Nanobody design against a bacterial MoaD family protein

The starting design is a nanobody modelled against a bacterial MoaD family protein. Every structure and every effect on binding described here is computed, not measured.

Target: MLIKYFADVRQLSGCEDQPWTKAAPTLRELLEGLGAQHGAGFRERVFSGQELSPTIIILVNGHHVAHLQGLQTKLGPEDTVAIFPMVAGG

Starting design: EVQLVESGGGLVQPGGSLRLSCTASGMIPNVLLWGWYRQAPGNQRELAATISFLGVPSYADSVKGRFTISRDKNTVYLQMNSLKPEDTAVYYCHLVEEPNPYLTLDYWGQGTQVTVSS

Here is the predicted structure of the unmutated complex.
């Protein structure tokens, strides 16, 4: 699968785009694996405790995960996952 | 600075249709996500529909098949057909932009009331 990072998430990952070939059957398992790779700063940005941070948006193939199964959303090898923050404008 | 101006809400009978509009002021070079949340009294805010930078629409199960989101440059539309009393809510436009590779900003409209009542 392909992971796309934006803004400060891109800085924490150190890349714009990242292929992921390891097993990640759900979004939670993907994000846990990314946290293990990129370090505690990345994990703390993406998670708030055991939940997805309320300031992080994740799209799977362009679909917002709130319209899927959230962290339990099943993932496949052809999926594109976009991760970007929200910071209040104005 | 972006401001979002919503319009198209109102009172409609069950089975009716409404079309919401949300127009962004100024230049928005990179929209990552644009959409509509809704909140009925006593309920949590629900993400009803979005359209992403890939041009892919996304819908909550509660509105799928009845609502259609679309975008034309600086305006996003929500066509709401076959409206039901449970669609009664304040609808908020929400936009996420990437003005440069190191920053994303989000903006909210003031909300527009949709009331479906016989």

Residues are numbered sequentially along each chain, not by an antibody scheme. The binder's L32 and L33 (CDR1), F53 (CDR2) and V96 (CDR3) cover a hydrophobic patch formed by the target's strand residues F6, I57, L59, A82 and F84. The rest of the CDR2 contact, together with framework L47, lies along target G62, H63, H64 and H67. In CDR3, E98 forms a salt bridge with target R10, while T104 through Y107 follow the target's C-terminal tail from P85 to G89.

Each design applies its changes to the parent, the best design so far, and is compared with it.

1. Is complex formation with the target favoured or disfavoured by S52Y, V96Q and L105D? Result: Strongly disfavoured, in the prediction. In the parent, S52 sits against target G62, V96 against target F84, and L105 against target V87 and G89. The variant cannot be placed reliably, so its contacts are unknown. Crowding by the tyrosine, or polar groups at formerly hydrophobic contacts, could be responsible.

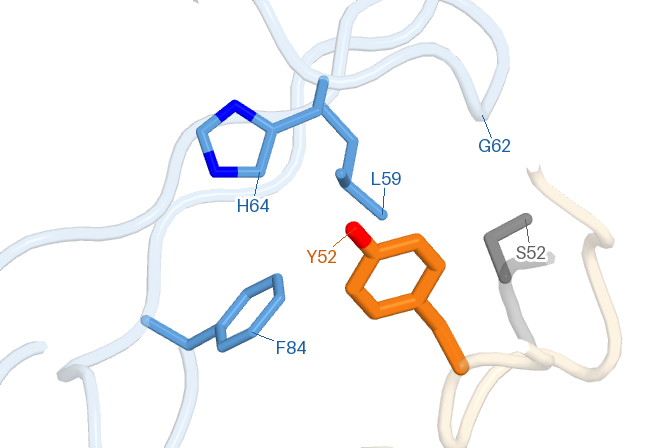
S52Y beside target L59, G62, H64 and F84, with the old side chain gray, the new one orange and the target's residues blue. Each close-up shows one of several predicted models, with close polar atoms joined by dashes; the discussion ignores those that don't recur across predictions.

2. Would you keep the L32F, Y59K, L105Q variant or drop it? Result: Drop it; predicted binding suffers greatly. The parent's L32 rests on target F6 and F84, the backbone of Y59 hydrogen-bonds to target H67, and L105 lies on the tail. No dependable pose emerges. Phenylalanine may be too bulky for the leucine's place, though the other changes could equally be at fault.

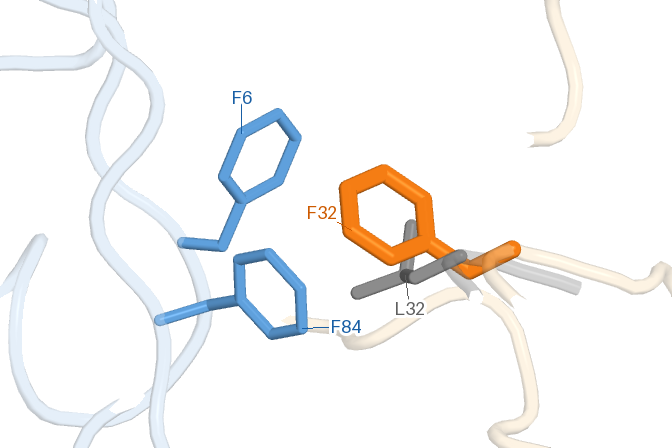
L32F with target F6 and F84.

3. Is predicted binding lower or higher after N100T and P101R? Result: Much lower. In the parent's CDR3, N100 has no lasting contact, and P101 hydrogen-bonds to target R10 through its backbone. The variant's position on the target is uncertain, and the old contacts do not explain so large a loss.

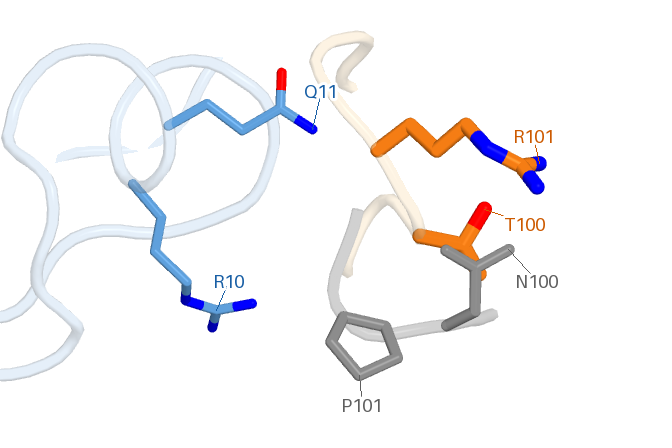
P101R and N100T near target R10 and Q11, with the variant laid onto the parent's pose.

4. I need a binder at least as good as the parent. Does the L32P, S58G variant clear that bar? Result: No, it is predicted to fall far short. L32 covers target F6 and F84, while S58 touches target H63 and hydrogen-bonds to target H67. No trustworthy complex is found. Proline may distort CDR1, and glycine gives up the serine hydroxyl, so either could contribute.

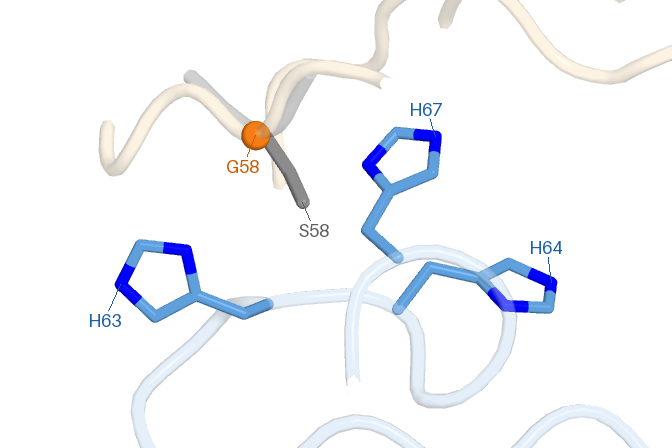
S58G with target H63, H64 and H67.

5. Is the combination of E98I, T104L and D106F deleterious to binding? Result: Yes, severely so in the model. In the parent, E98 pairs with target R10, T104 hydrogen-bonds to the backbone of target P85, and D106 bonds to the tail's backbone. The variant finds no convincing pose. None of the new side chains can form a salt bridge or hydrogen bond, which may matter, but their effects cannot be separated.

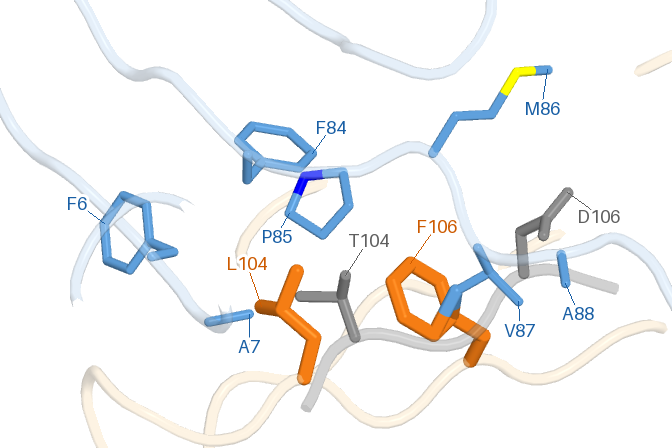
T104L and D106F with target F6, A7 and F84 through A88.

6. Do V56H and H94W raise predicted binding? Result: They don't; they lower it. V56 lies on target G62 and H63, whereas H56 lies on target N61 and G62 and hydrogen-bonds to the N61 backbone. In CDR3, H94 only grazes target M86, while W94 presses on both it and target I57. Meanwhile the binder's L33 loses target I57, and L105 and D106 loosen on the tail. The larger side chains may be displacing useful contacts as they make their own.

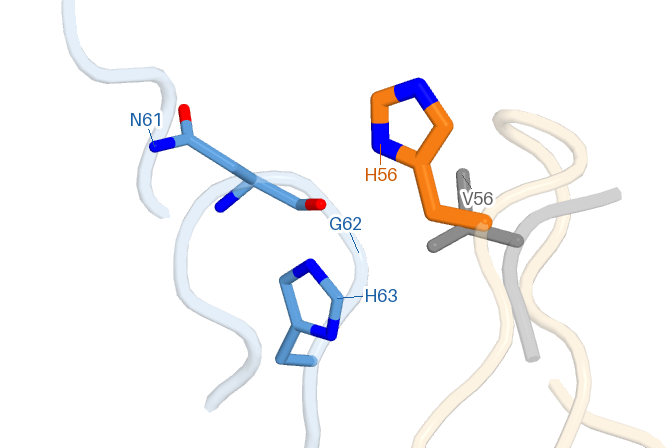
V56H with target N61, G62 and H63.

7. Do S52G, L103T and L105H favour or disfavour complex formation? Result: They are predicted to disfavour it heavily. The parent's S52 meets target G62, L103 brushes target A7, and L105 lies on target V87 and G89. With no reliable pose for these smaller or more polar replacements, the cause stays unresolved.

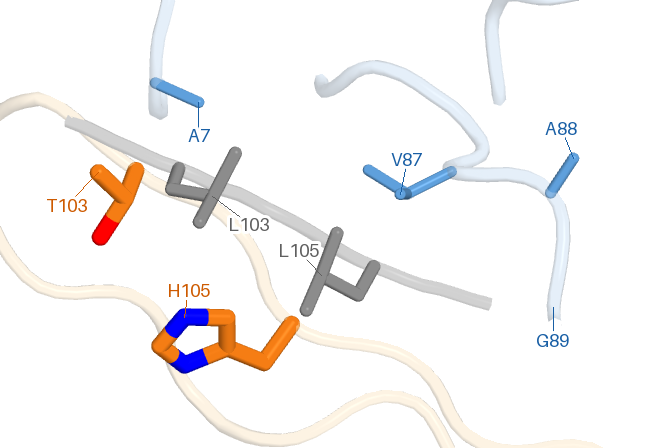
L105H and L103T with target A7, V87, A88 and G89.

8. Would you keep or drop the variant with E97I and P101R? Result: Keep it; predicted binding improves, and it becomes the parent. Position 97 has no steady contact before or after. R101 keeps the proline's backbone hydrogen bond to target R10, lies against that residue and adds a salt bridge to target E16, which plausibly offsets bringing two arginines together. The binder's L33 also reaches target F84, and E98 gains target F6 and a bond to the A7 backbone. Yet P101R is also in design 3, so its effect seems to depend on the accompanying changes, and it cannot take sole credit.

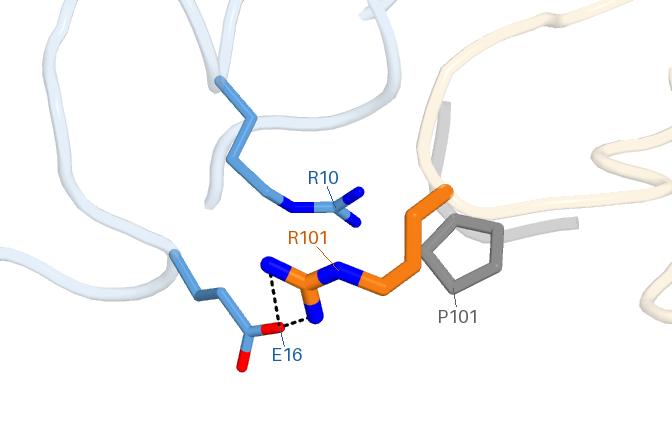
P101R with target R10 and E16.

9. After L33I, S58D and D106E, is the modelled binding lower or higher? Result: Lower. I33 keeps target L59 and F84 but misses target I57, which leucine reaches. D58 hydrogen-bonds to target H63 and the H64 backbone but lacks the serine's bond to H67. E106 keeps its main-chain pairing with the tail and loses the bond to the target A88 backbone. The binder's L47 also parts from target H64 and loses its bond to H67. These look like conservative or modest changes, but together they seem to spoil the fit in several places.

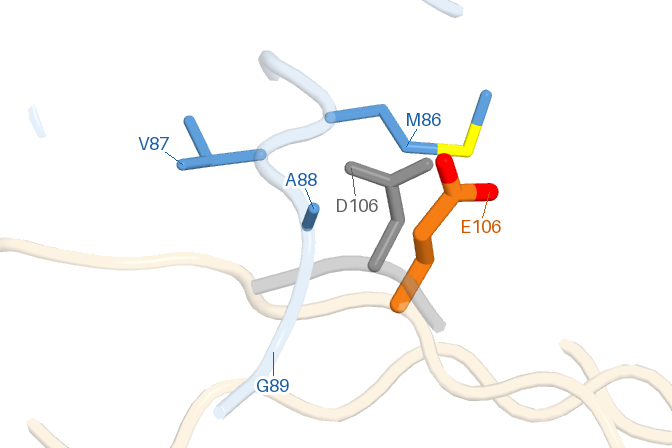
D106E with target M86, V87, A88 and G89.

10. Is the N100T, L105F, D106S variant at least as good as the parent? Result: Yes, it is predicted to surpass it, and it takes over as parent. T100, like the asparagine, makes no steady contact. L105 rests on target G89, whereas F105 only skims A88 and G89. S106 trades the aspartate's bonds to target V87, A88 and G89 for a hydrogen bond to the M86 backbone. The contacts do not explain the gain, but suggest that gripping the tail's tip is dispensable. Both changes from design 3 are now present, in a different setting.

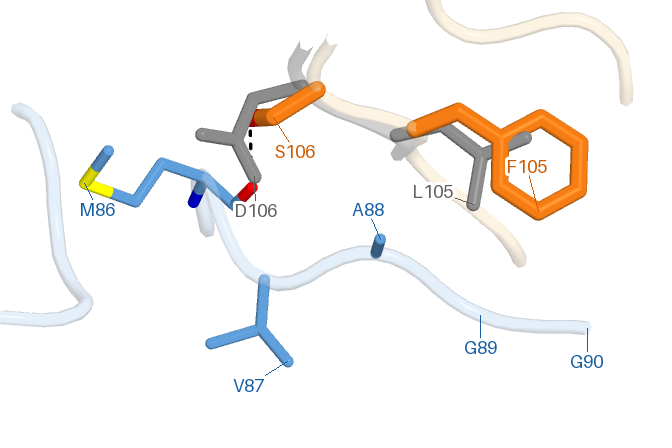
D106S and L105F with target M86 through G90.

11. Are L32Y, R101I and Y102K deleterious to predicted binding? Result: Yes, severely. In the parent, L32 covers target F6 and F84, R101 engages target A7, R10 and E16, and Y102 lightly touches target A7 and D8. The variant has no dependable placement. Isoleucine cannot keep the E16 salt bridge, lysine adds positive charge near target R10, and tyrosine may crowd the hydrophobic patch; any of these could hurt.

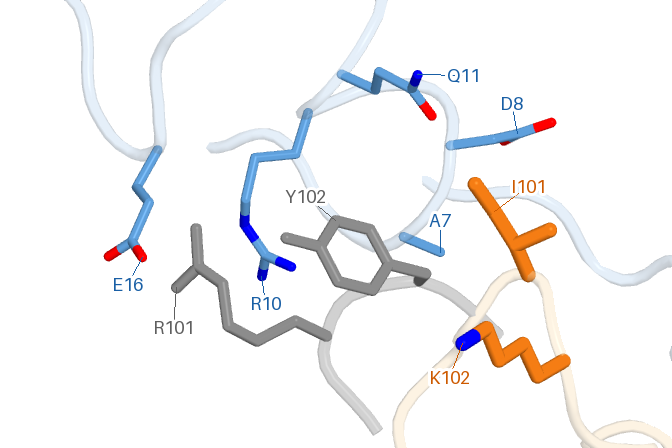
R101I and Y102K near target A7, D8, R10, Q11 and E16, with the variant laid onto the parent's pose.

12. Do L54E, T104V and F105A raise binding? Result: They do, as computed, and this design becomes the parent. T104 touches target P85 and hydrogen-bonds to its backbone. V104, of similar shape but nonpolar, gives up that bond and lies along target P85, M86, V87 and A88. E54 and A105 make no steady contact, replacing residues that hardly touch the target. The binder's V96 gains target M86, E98 gains A7, and Y102 gains R10. Broader hydrophobic contact with the base of the tail is a likely contributor, though the valine is not tested alone.

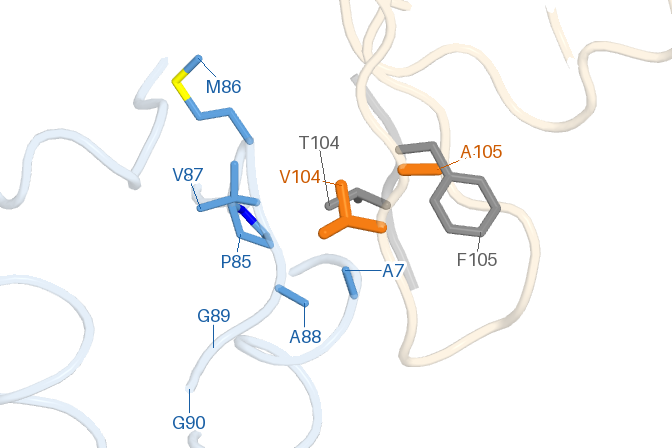
T104V and F105A with target A7 and P85 through G90.

13. Is complex formation favoured or disfavoured by R101S, Y102D and V104T? Result: Disfavoured, by prediction. S101 keeps the backbone bond to target R10 but loses the salt bridge to target E16. Y102 lies on target R10 and Q11 and pairs backbones with D8, whereas D102 only hydrogen-bonds to Q11. T104 regains its bond to target P85 but loses M86 through A88. The new hydrogen bonds apparently do not repay the lost packing and charge pairing.

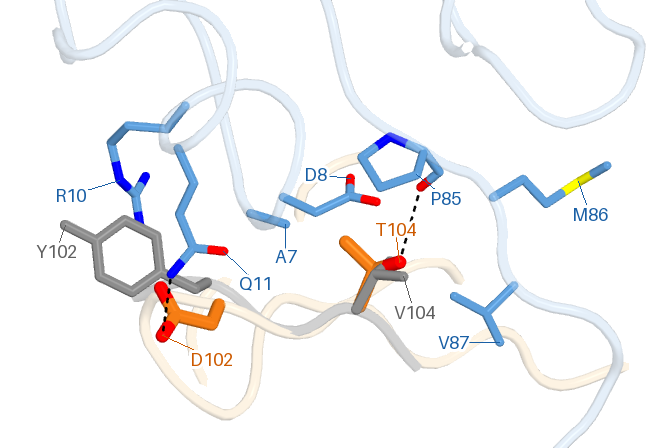
V104T and Y102D with target A7, D8, R10, Q11, P85, M86 and V87.

14. Would you keep the T50V, S58G, V96I variant or drop it? Result: Drop it; binding is expected to suffer. Position 50 in CDR2 remains at the fringe of target H64 and H67. G58 loses the serine's contact with target H63 and its hydrogen bonds to H67 and the H64 backbone. I96 adds target I57 to the valine's F84 and M86, but the binder's L33 loses I57 in turn. A weaker hold on the histidines is a plausible cause.

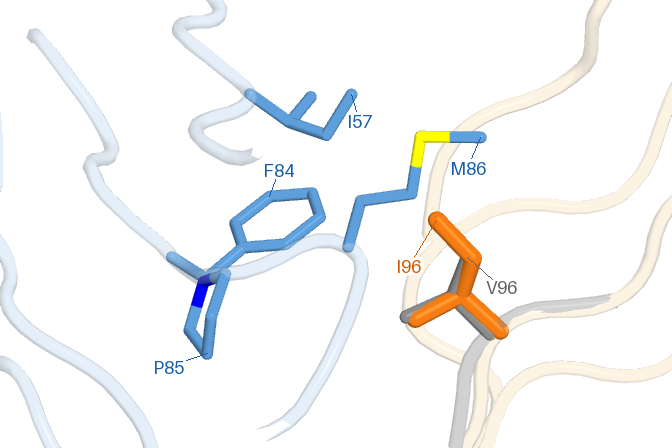
V96I with target I57, F84, P85 and M86.

15. Is predicted binding lower or higher with S52D and S106D? Result: Lower. S52 just brushes target L59 and G62, while D52 sets a charge against the hydrophobic L59. D106 touches target M86 and V87, bonding to the V87 backbone where serine bonds to that of M86. Around them, the binder's F53 loses target L59, V96 loses M86, and V104 loses V87. Both aspartates may disturb neighbouring hydrophobic contacts.

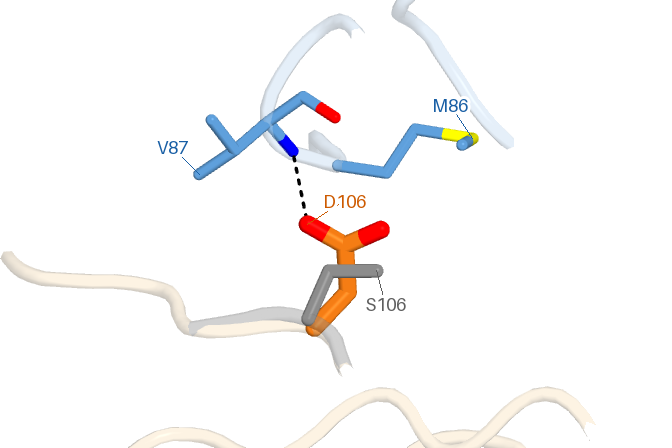
S106D with target M86 and V87.

16. Does the L32N, Y102G variant meet the bar set by the parent? Result: No, it falls far short in the prediction. N32 keeps target F84 but loses F6. G102 gives up the tyrosine's packing on target R10 and Q11 and its backbone bond to D8. The binder's E98 also loses target F6, and R101 its backbone bond to R10. Removing the ring and freeing the backbone probably loosens CDR3, while asparagine covers the aromatic patch poorly.

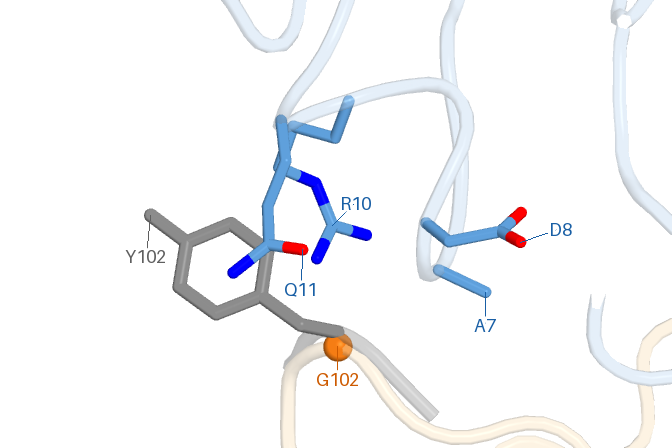
Y102G with target A7, D8, R10 and Q11.

17. Is the combination of L33Y, S58D and V96I deleterious? Result: Yes, predicted binding drops sharply. Y33 keeps the leucine's partners and adds target H64, and D58 hydrogen-bonds to target H63, H67 and the H64 backbone. However, I96 lacks the valine's contact with target F84, the binder's F53 loses target L59, and the backbones of its P57 and A60 lose their bonds to target H63 and H67. The bulkier side chains may be prying the surfaces apart despite the added contacts.

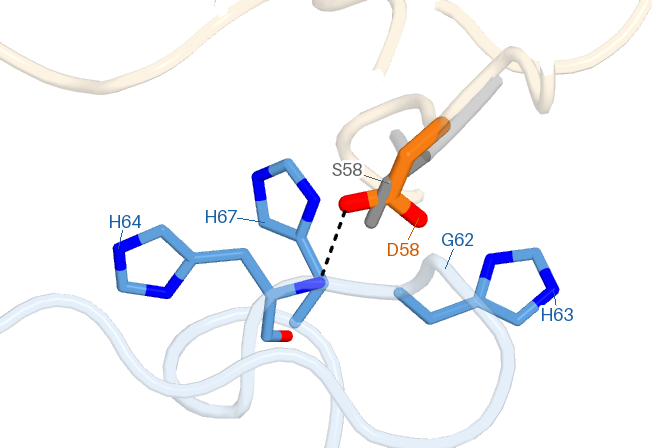
S58D with target G62, H63, H64 and H67.

The best design overall is design 12, which carries L54E, E97I, N100T, P101R, T104V, L105A and D106S relative to the start. Its predicted binding is far better than the starting design's, and its interface is modelled with confidence.

Final design: EVQLVESGGGLVQPGGSLRLSCTASGMIPNVLLWGWYRQAPGNQRELAATISFEGVPSYADSVKGRFTISRDKNTVYLQMNSLKPEDTAVYYCHLVIEPTRYLVASYWGQGTQVTVSS

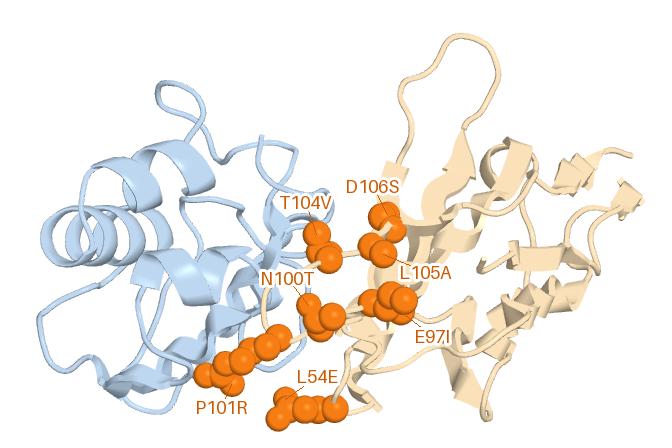
The whole final complex, with the target pale blue, the binder pale orange and side chains that differ from the start as orange spheres.

What does this target want from a binder? The predictions favour close hydrophobic cover of its F6, I57, L59, A82 and F84, supplied by the binder's L32, L33, F53 and V96. Along the target's H63, H64 and H67, they favour a small hydroxyl side chain at binder position 58, supported by L47 and nearby backbone hydrogen bonds. Around the target's R10, Q11 and E16, they favour an acid at binder position 98, arginine at 101 and an aromatic ring at 102. On the target's P85 through A88, they favour a compact nonpolar residue at binder position 104 and serine at 106, with no need for a large side chain at 105.

Designs fare worse in the predictions when they replace L32 or L33, add bulk or charge beside the hydrophobic patch, exchange S58 for glycine or aspartate, or strip the large side chains from positions 101 and 102. Because every design combines changes, these preferences are inferences rather than the isolated effects of single residues.